Nanobody design review: HTH arsR-type domain-containing protein

The target was an HTH arsR-type domain-containing protein from Candidatus Wildermuthbacteria.

Target sequence: MLAQKELVRIQKSFRGDKDRLPLVFAALGDPTRLKIFRLLSEKKDLCVTDVAKVCGMSVAAASHQLRLLEFVELAHRERMGKMICYELRKDDPLVKKVMSIIQ

Starting nanobody, numbered sequentially rather than by an antibody scheme: QVQLQESGGGLVQAGGSLRLSCAASAALSSIYRIGWYRQAPGKERAAAAAAYNDGSTRAADSVKGRFTISRDNAKNTVYLQMNSLKPEDTAVYYCAARLKGRSYKKYWGQGTQVTVSS

The predicted pose of the binder on its target:
């Protein structure tokens, strides 16, 4: 059992607000989206059609999954020529932490 | 903030070559991604080629094998070598950069016109 003084310290640090982790865990709690996240962590330049081919899904389904990763700010989308392509926000400290957990 | 200045645009015949330059006001080591976007009349601006801080590069399918992006860290300058130019490459070409860190903001140059005549 922790001493009261230590409990007070823990309580203060625990009240960190603005935690994105619940949204991130909800987004990555889906097996398909987790696979896509891992794929993006290994490759830099995957467009919607690449993800569709690699993951064996329709372009529409891949687009939907990738938009969800963008919505929770795990990925950033970019138009490259005629294609919409995605990369993980690897400079984001939260994204780095998630990548280290999943490895 | 980073300021970007493009140069090297102009008029060229189909099959010809141009080299675009983008001088940056900050060291290239502070930049996560820098590259070239283009916008033809009536079209959305889209990335044509980009270079990342890890040395990797990326190009749109329509320019792969024809456009090469390169960096000169000593001059804080990024180049786009454009070969085998086609009339459909006609556009305003913009240099754009994203700095290292969490910022997803792009910093844009003013643009340089490339016109490819038949």
């Amino acid at each position: 059992m922790l001493a009261q003084k230590e409990l007070v310290r823990i309580q203060k640090s625990f009240r960190g607000d603005k935690d994105r982790l619940p949204l991130v865990f909800a987004a990555l709690g889906d097996p398909t989206r987790l696979k896509i996240f891992r794929l993006l962590s290994e490759k830099k330049d995957l467009c919607v059609t690449d993800v569709a081919k690699v993951c064996g899904m329709s372009v529409a389904a891949a687009s939907h999954q990738l938009r969800l990763l963008e919505f929770v700010e795990l990925a950033h989308r970019e138009r490259m020529g005629k294609m919409i392509c995605y990369e993980l926000r690897k400079d984001d400290p939260l994204v780095k932490k998630v990548m280290s957990i999943i490895q | 903030q980073v300021q970007l200045q493009e140069s090297g645009g102009g008029l060229v015949q189909a099959g010809g070559s141009l080299r675009l330059s983008c001088a940056a006001s900050a060291a290239l080591s502070s930049i996560y991604r820098i590259g070239w976007y283009r916008q033809a009349p009536g079209k959305e601006r889209a990335a044509a080629a980009a270079a990342y801080n890890d040395g990797s590069t990326r190009a749109a399918d329509s320019v792969k094998g024809r456009f090469t992006i390169s960096r000169d860290n000593a001059k804080n300058t990024v180049y786009l070598q454009m070969n085998s130019l086609k009339p459909e490459d006609t556009a305003v070409y913009y240099c754009a950069a994203r700095l290292k860190g969490r910022s997803y903001k792009k910093y844009w140059g003013q643009g340089t016109q490339v016109t490819v005549s038949s």

All structures and binding changes described here were computed predictions, not experimental observations.

1. The first candidate, p.Arg58Tyr + p.Arg98Phe, replaced two binder arginines. Arg58 in CDR2 had formed a salt bridge with target Asp45 and lain against Met80; Arg98 in CDR3 had paired with target Glu87 and hydrogen-bonded to His76. It ranked lower than the starting design. No reliable binding pose emerged, plausibly because uncharged rings could not replace the salt bridges.

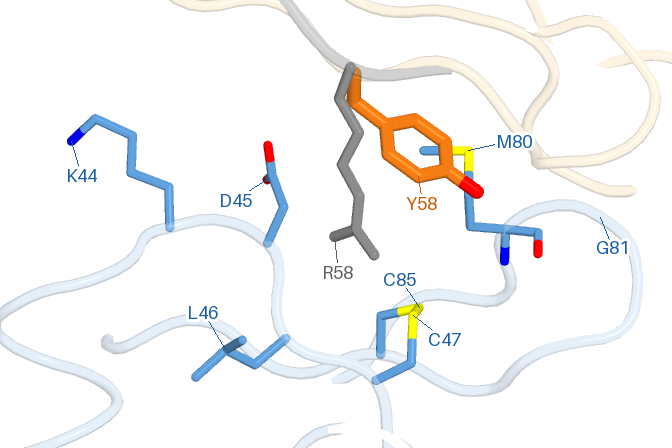
Binder p.Arg58Tyr near target Asp45 and Met80, with the old side chain gray, the new one orange and target residues blue. These views use one predicted model apiece and draw its polar contacts as dashes; the description keeps to bonds found in a majority of the models.

2. In CDR3, p.Gly101Tyr + p.Lys106Arg changed a glycine that grazed target Asp91 and a lysine salt-bridged to target Glu78. The pair was predicted to be deleterious. The binder's placement became uncertain despite the conserved charge, perhaps reflecting added bulk or lost glycine flexibility.

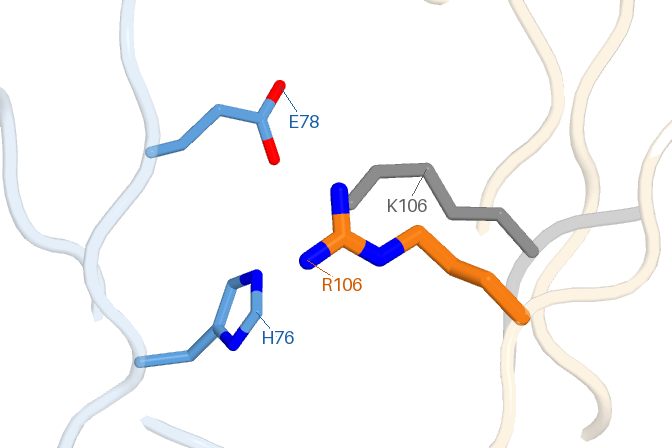
Binder p.Lys106Arg beside target His76 and Glu78.

3. Before p.Tyr32Val + p.Tyr52Phe, Tyr32 in CDR1 had rested on target Asp91, and Tyr52 in CDR2 had hydrogen-bonded to target Glu87. This candidate came out behind in the prediction and lacked a dependable pose. Losing either the ring at 32 or the hydroxyl at 52 could have been responsible.

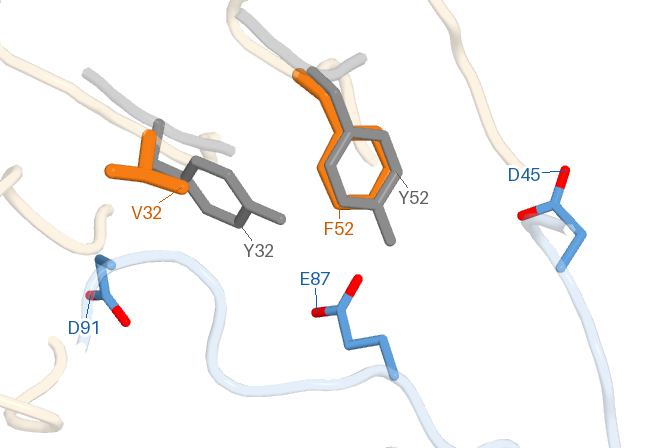
Binder p.Tyr32Val + p.Tyr52Phe with target Asp45, Glu87 and Asp91.

4. With p.Ser56Gln + p.Arg102Asn, the binder exchanged a CDR2 serine that brushed target Lys44 and a CDR3 arginine that paired with target Asp92 but sat near the target's like-charged Arg20. The candidate ranked higher and became the running best. Gln56 still made little contact, while Asn102 and Ser103 gained backbone hydrogen bonds with target Asp91. Binder Tyr32 gained a hydrogen bond to Glu87, and Arg98 lost its bond to His76. Reduced repulsion and a better seated loop probably outweighed the lost salt bridge.

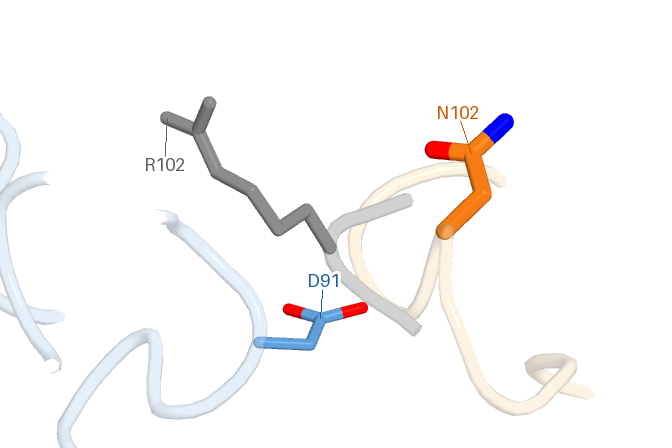
Binder p.Arg102Asn next to target Asp91.

5. Next, p.Tyr32Pro + p.Ser103Thr altered the binder's hydrogen-bond partners for target Glu87 and Asp91, respectively. The result was inferior by the score, with no trustworthy pose. Proline may have distorted CDR1, or threonine's extra methyl may have crowded Asp91.

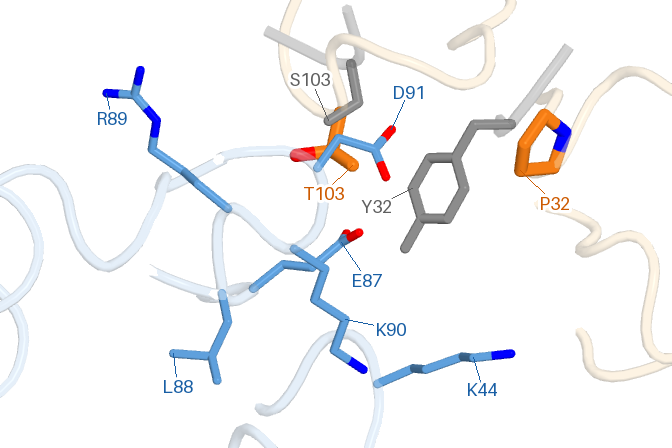
Binder p.Tyr32Pro + p.Ser103Thr near target Glu87, Arg89 and Asp91.

6. The substitutions p.Arg33Tyr + p.Leu99Lys replaced a CDR1 arginine salt-bridged to target Glu78 and a CDR3 leucine in marginal contact with target Asp91. They were predicted to diminish binding sharply. The complex could not be modelled with confidence; removing a positive partner of Glu78 was one likely cause.

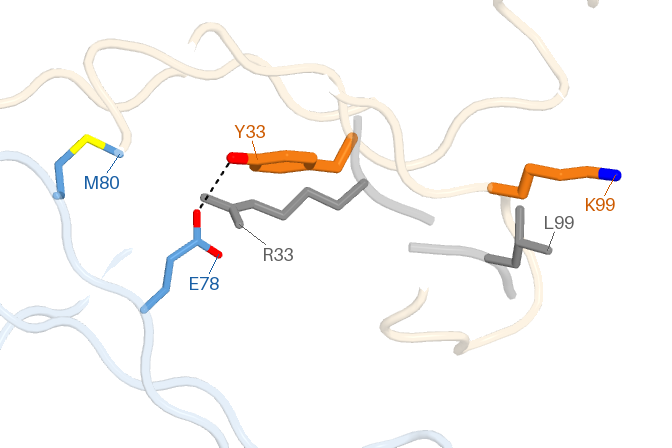
Binder p.Arg33Tyr + p.Leu99Lys with target Glu78 and Met80.

7. In p.Tyr52Trp + p.Arg98Glu, the outgoing tyrosine had leaned on target Lys44, and the arginine had paired with target Glu87. The candidate ranked below the running best. Its pose was unresolved, possibly because the charge reversal set one carboxylate against another.

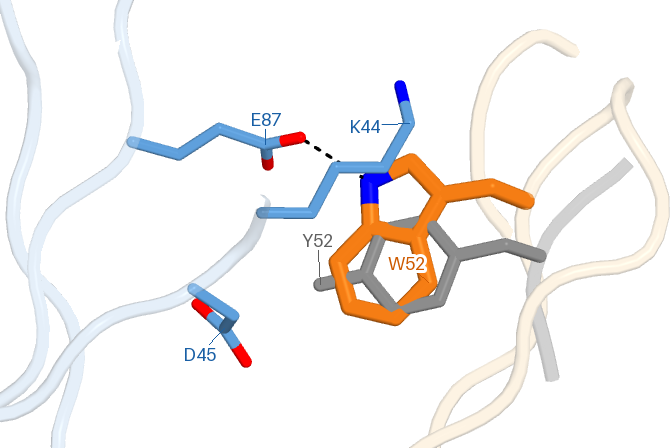
Binder p.Tyr52Trp beside target Lys44, Asp45 and Glu87.

8. Within CDR3, p.Leu99Phe + p.Tyr104Phe changed the leucine that skimmed target Asp91 and a tyrosine lying against target Arg89, Asp91 and Asp92. This candidate came out far ahead in the prediction and was carried forward. Phe104 kept the same neighbours, Phe99 made no consistent target contact, and binder Tyr52 gained packing against Asp45. These modest differences did not explain so large a gain.

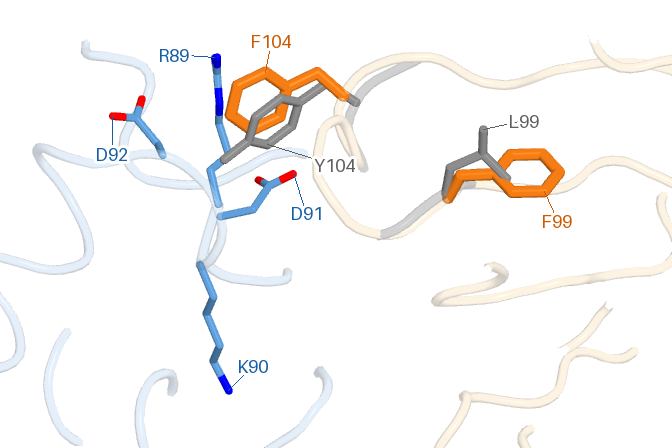
Binder p.Leu99Phe + p.Tyr104Phe near target Arg89, Asp91 and Asp92.

9. The pair p.Arg98Thr + p.Ser103Lys replaced the arginine bridging to target Glu87 and the serine hydrogen-bonded to target Asp91. It was predicted to be strongly deleterious, and no convincing pose remained. Threonine could not supply the salt bridge, and lysine may have been too long for the serine's place.

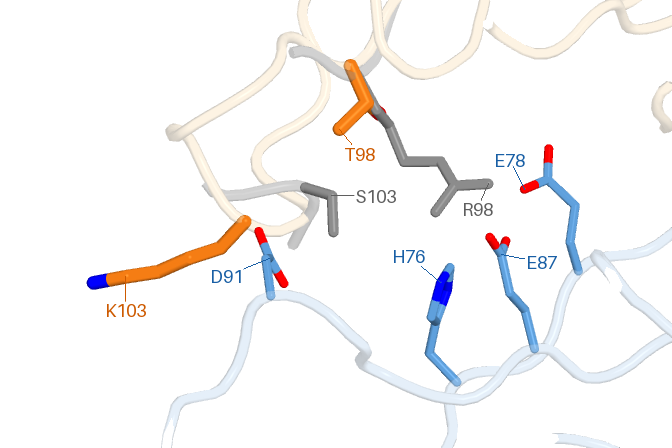
Binder p.Arg98Thr + p.Ser103Lys with target His76, Glu78, Glu87 and Asp91.

10. Before p.Ala59Asn + p.Arg98Lys, Ala59 in CDR2 had scarcely reached target Met80, while Arg98 had held target Glu87. The candidate ranked far lower, with no reliable placement. Positive charge alone may have been insufficient at 98, since lysine lacks arginine's reach and broad hydrogen-bonding group, although Asn59 could also have contributed.

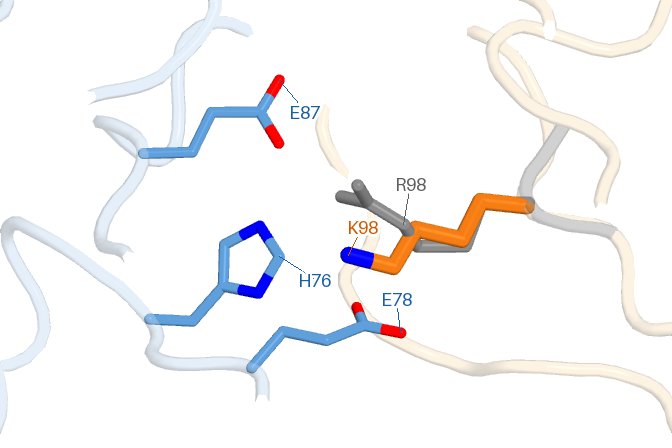
Binder p.Arg98Lys near target His76, Glu78 and Glu87.

11. With p.Arg58His + p.Arg98Tyr, rings replaced the arginines paired with target Asp45 and Glu87. The candidate fell far behind in the prediction. Its binding mode was uncertain, consistent with these acidic target residues favoring long, positive partners.

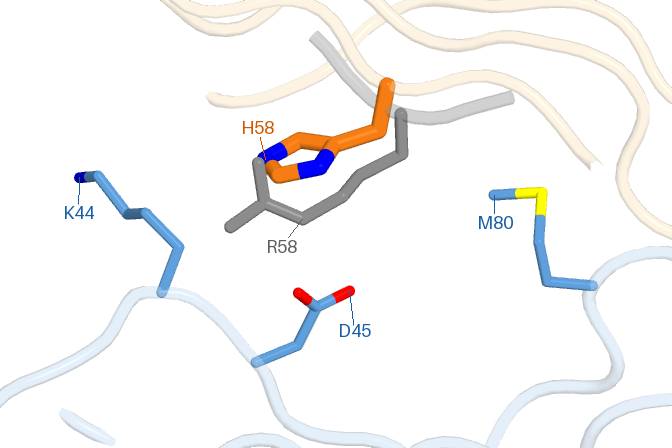
Binder p.Arg58His beside target Lys44, Asp45 and Met80.

12. The candidate p.Gln56Ser + p.Phe104Thr restored serine where glutamine had grazed target Lys44, and removed the ring lying on target Arg89, Asp91 and Asp92. It was inferior by the score. Thr104 touched only target His76 and Arg89, binder Tyr32 lost its contacts with Glu87, and binder Tyr52 lost a hydrogen bond to Asp45. Threonine probably covered this surface less well than a ring.

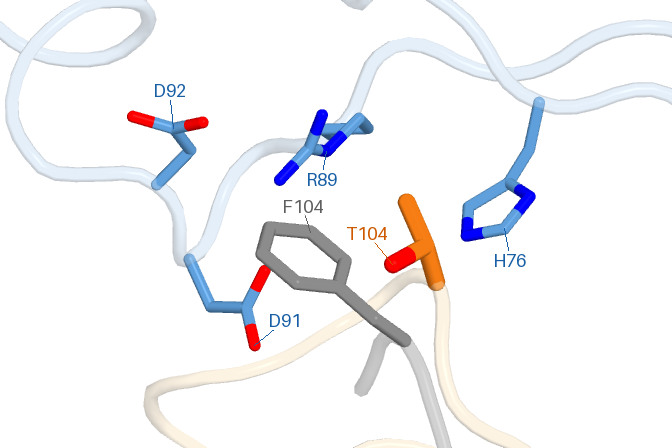
Binder p.Phe104Thr with target His76, Arg89, Asp91 and Asp92.

13. In p.Arg33Tyr + p.Arg98Lys, the original arginines had formed salt bridges with target Glu78 and Glu87, respectively. Binding was predicted to diminish greatly, and no credible pose was found. Each substitution had already appeared in a much poorer candidate, so either or both could have disrupted the charge pairing.

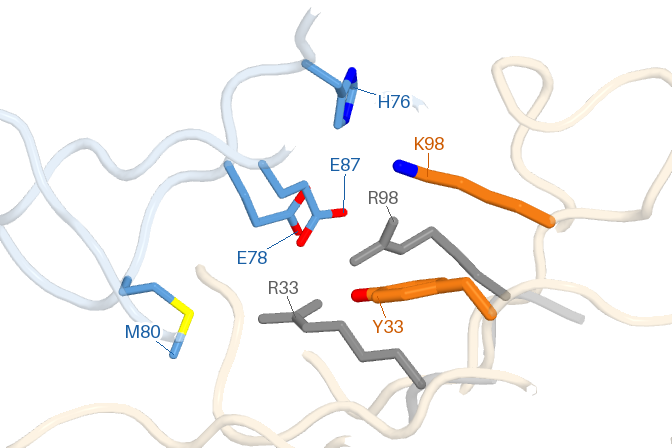
Binder p.Arg33Tyr + p.Arg98Lys near target Glu78 and Glu87.

14. Next, p.Ala59Ile + p.Phe104Glu changed the alanine at the edge of target Met80 and the phenylalanine covering target Arg89, Asp91 and Asp92. This candidate ranked much lower and could not be placed reliably. The target aspartates may have repelled Glu104, or isoleucine may have been too bulky at 59.

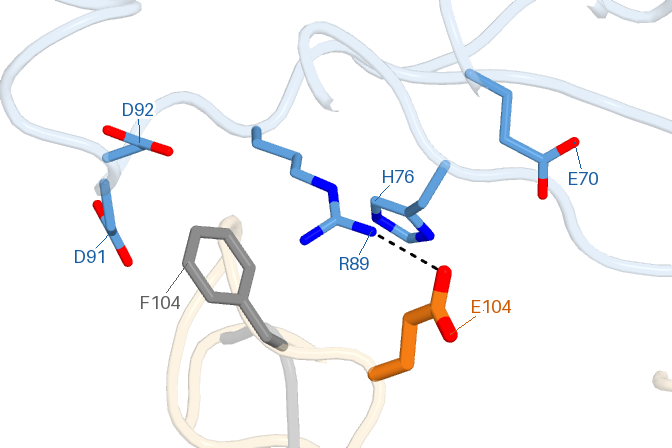
Binder p.Phe104Glu among target His76, Arg89, Asp91 and Asp92.

15. Before p.Tyr52Trp + p.Phe104Tyr, Tyr52 had touched target Lys44 and hydrogen-bonded to Asp45 and Glu87, while Phe104 had covered target Arg89, Asp91 and Asp92. The combination was predicted to be deleterious. Trp52 kept the Glu87 bond but not the Asp45 bond; Tyr104 bonded to the Asp92 backbone but stopped packing against Asp91. These losses apparently outweighed gains elsewhere, including a salt bridge from binder Arg58 to target Asp50.

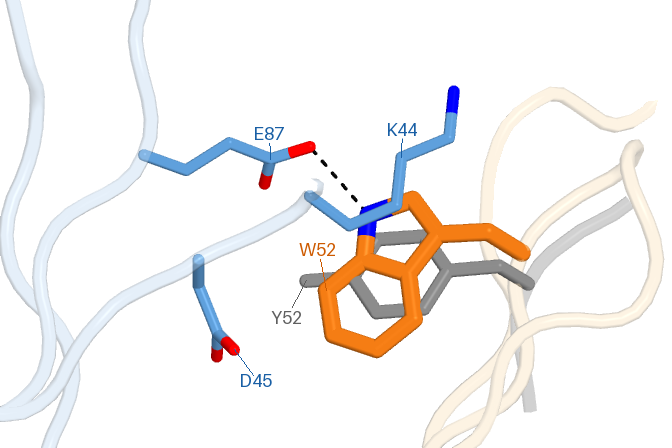
Binder p.Tyr52Trp with target Lys44, Asp45 and Glu87.

16. The substitutions p.Gln56Glu + p.Phe104Trp replaced the glutamine that brushed target Lys44 and the ring on target Arg89, Asp91 and Asp92. They were predicted to boost binding, and both were kept. Glu56 formed a salt bridge with Lys44. Trp104 retained the ring's contacts and added packing and a backbone hydrogen bond with target His76. Binder Gly101 gained a backbone bond to Asp91, though binder Tyr52 and Asp54 lost some packing. Charge complementarity and a broader ring may both have helped.

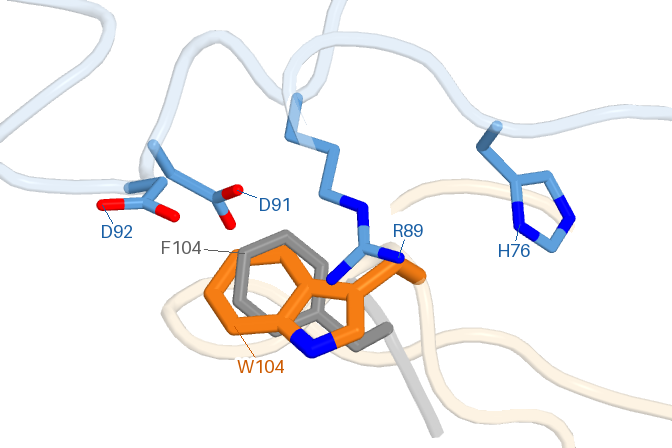
Binder p.Phe104Trp beside target His76, Arg89, Asp91 and Asp92.

17. With p.Trp104Glu + p.Lys106Arg, the binder exchanged the tryptophan spanning target His76, Arg89, Asp91 and Asp92 and the lysine paired with target Glu78. The candidate was far inferior by the score. Arg106 preserved the salt bridge and Glu104 formed one with Arg89, but the tryptophan's other contacts vanished, as did binder Tyr52's hydrogen bond to Glu87. An ion pair seemed a poor replacement for broad aromatic packing.

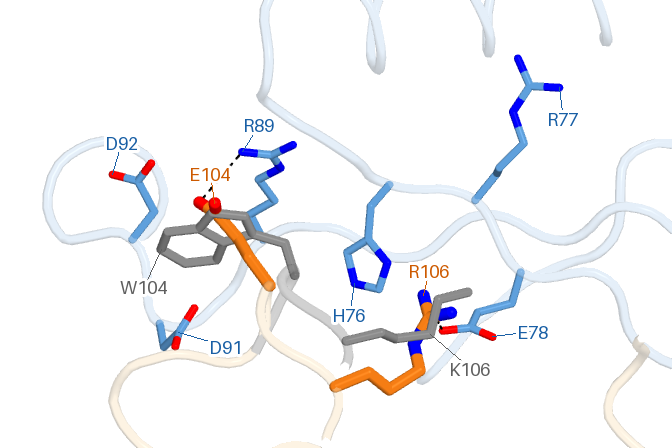
Binder p.Trp104Glu + p.Lys106Arg with target His76, Glu78 and Arg89.

Candidate 16 was the best overall. It ranked far higher than the start and had a confidently predicted interface, carrying p.Ser56Glu + p.Leu99Phe + p.Arg102Asn + p.Tyr104Trp.

Final sequence: QVQLQESGGGLVQAGGSLRLSCAASAALSSIYRIGWYRQAPGKERAAAAAAYNDGETRAADSVKGRFTISRDNAKNTVYLQMNSLKPEDTAVYYCAARFKGNSWKKYWGQGTQVTVSS

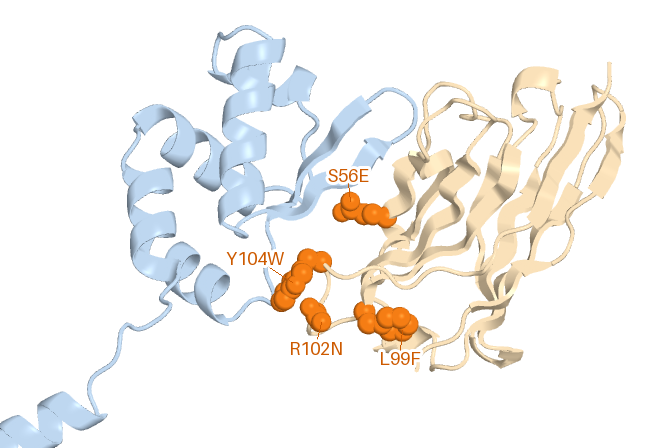
The final complex, with the target pale blue, the binder pale orange and side chains differing from the start as orange spheres.

The predictions favored a binder that matched the target's charges locally. Binder Arg33, Arg98 and Lys106 surrounded target Glu78, Arg98 also held Glu87, and Arg58 paired with Asp45. In the opposite polarity, binder Asp54 and Glu56 met target Lys44. Binder Tyr32 and Tyr52 supported the contact with Glu87. The framework contributed through Tyr37, Glu44, Ala46, Ala47 and Ala60 along target Glu78 to Gly81, although these positions were never varied.

In CDR3, the predictions favored a large aromatic residue at 104 and small residues at 101 to 103, whose backbone hydrogen-bonded to target Asp91. They disfavored threonine or glutamate at 104, and every candidate that replaced binder Arg98, Arg33, Arg58, Tyr32 or Tyr52. Because substitutions always came in pairs, these preferences for individual positions remained inferences.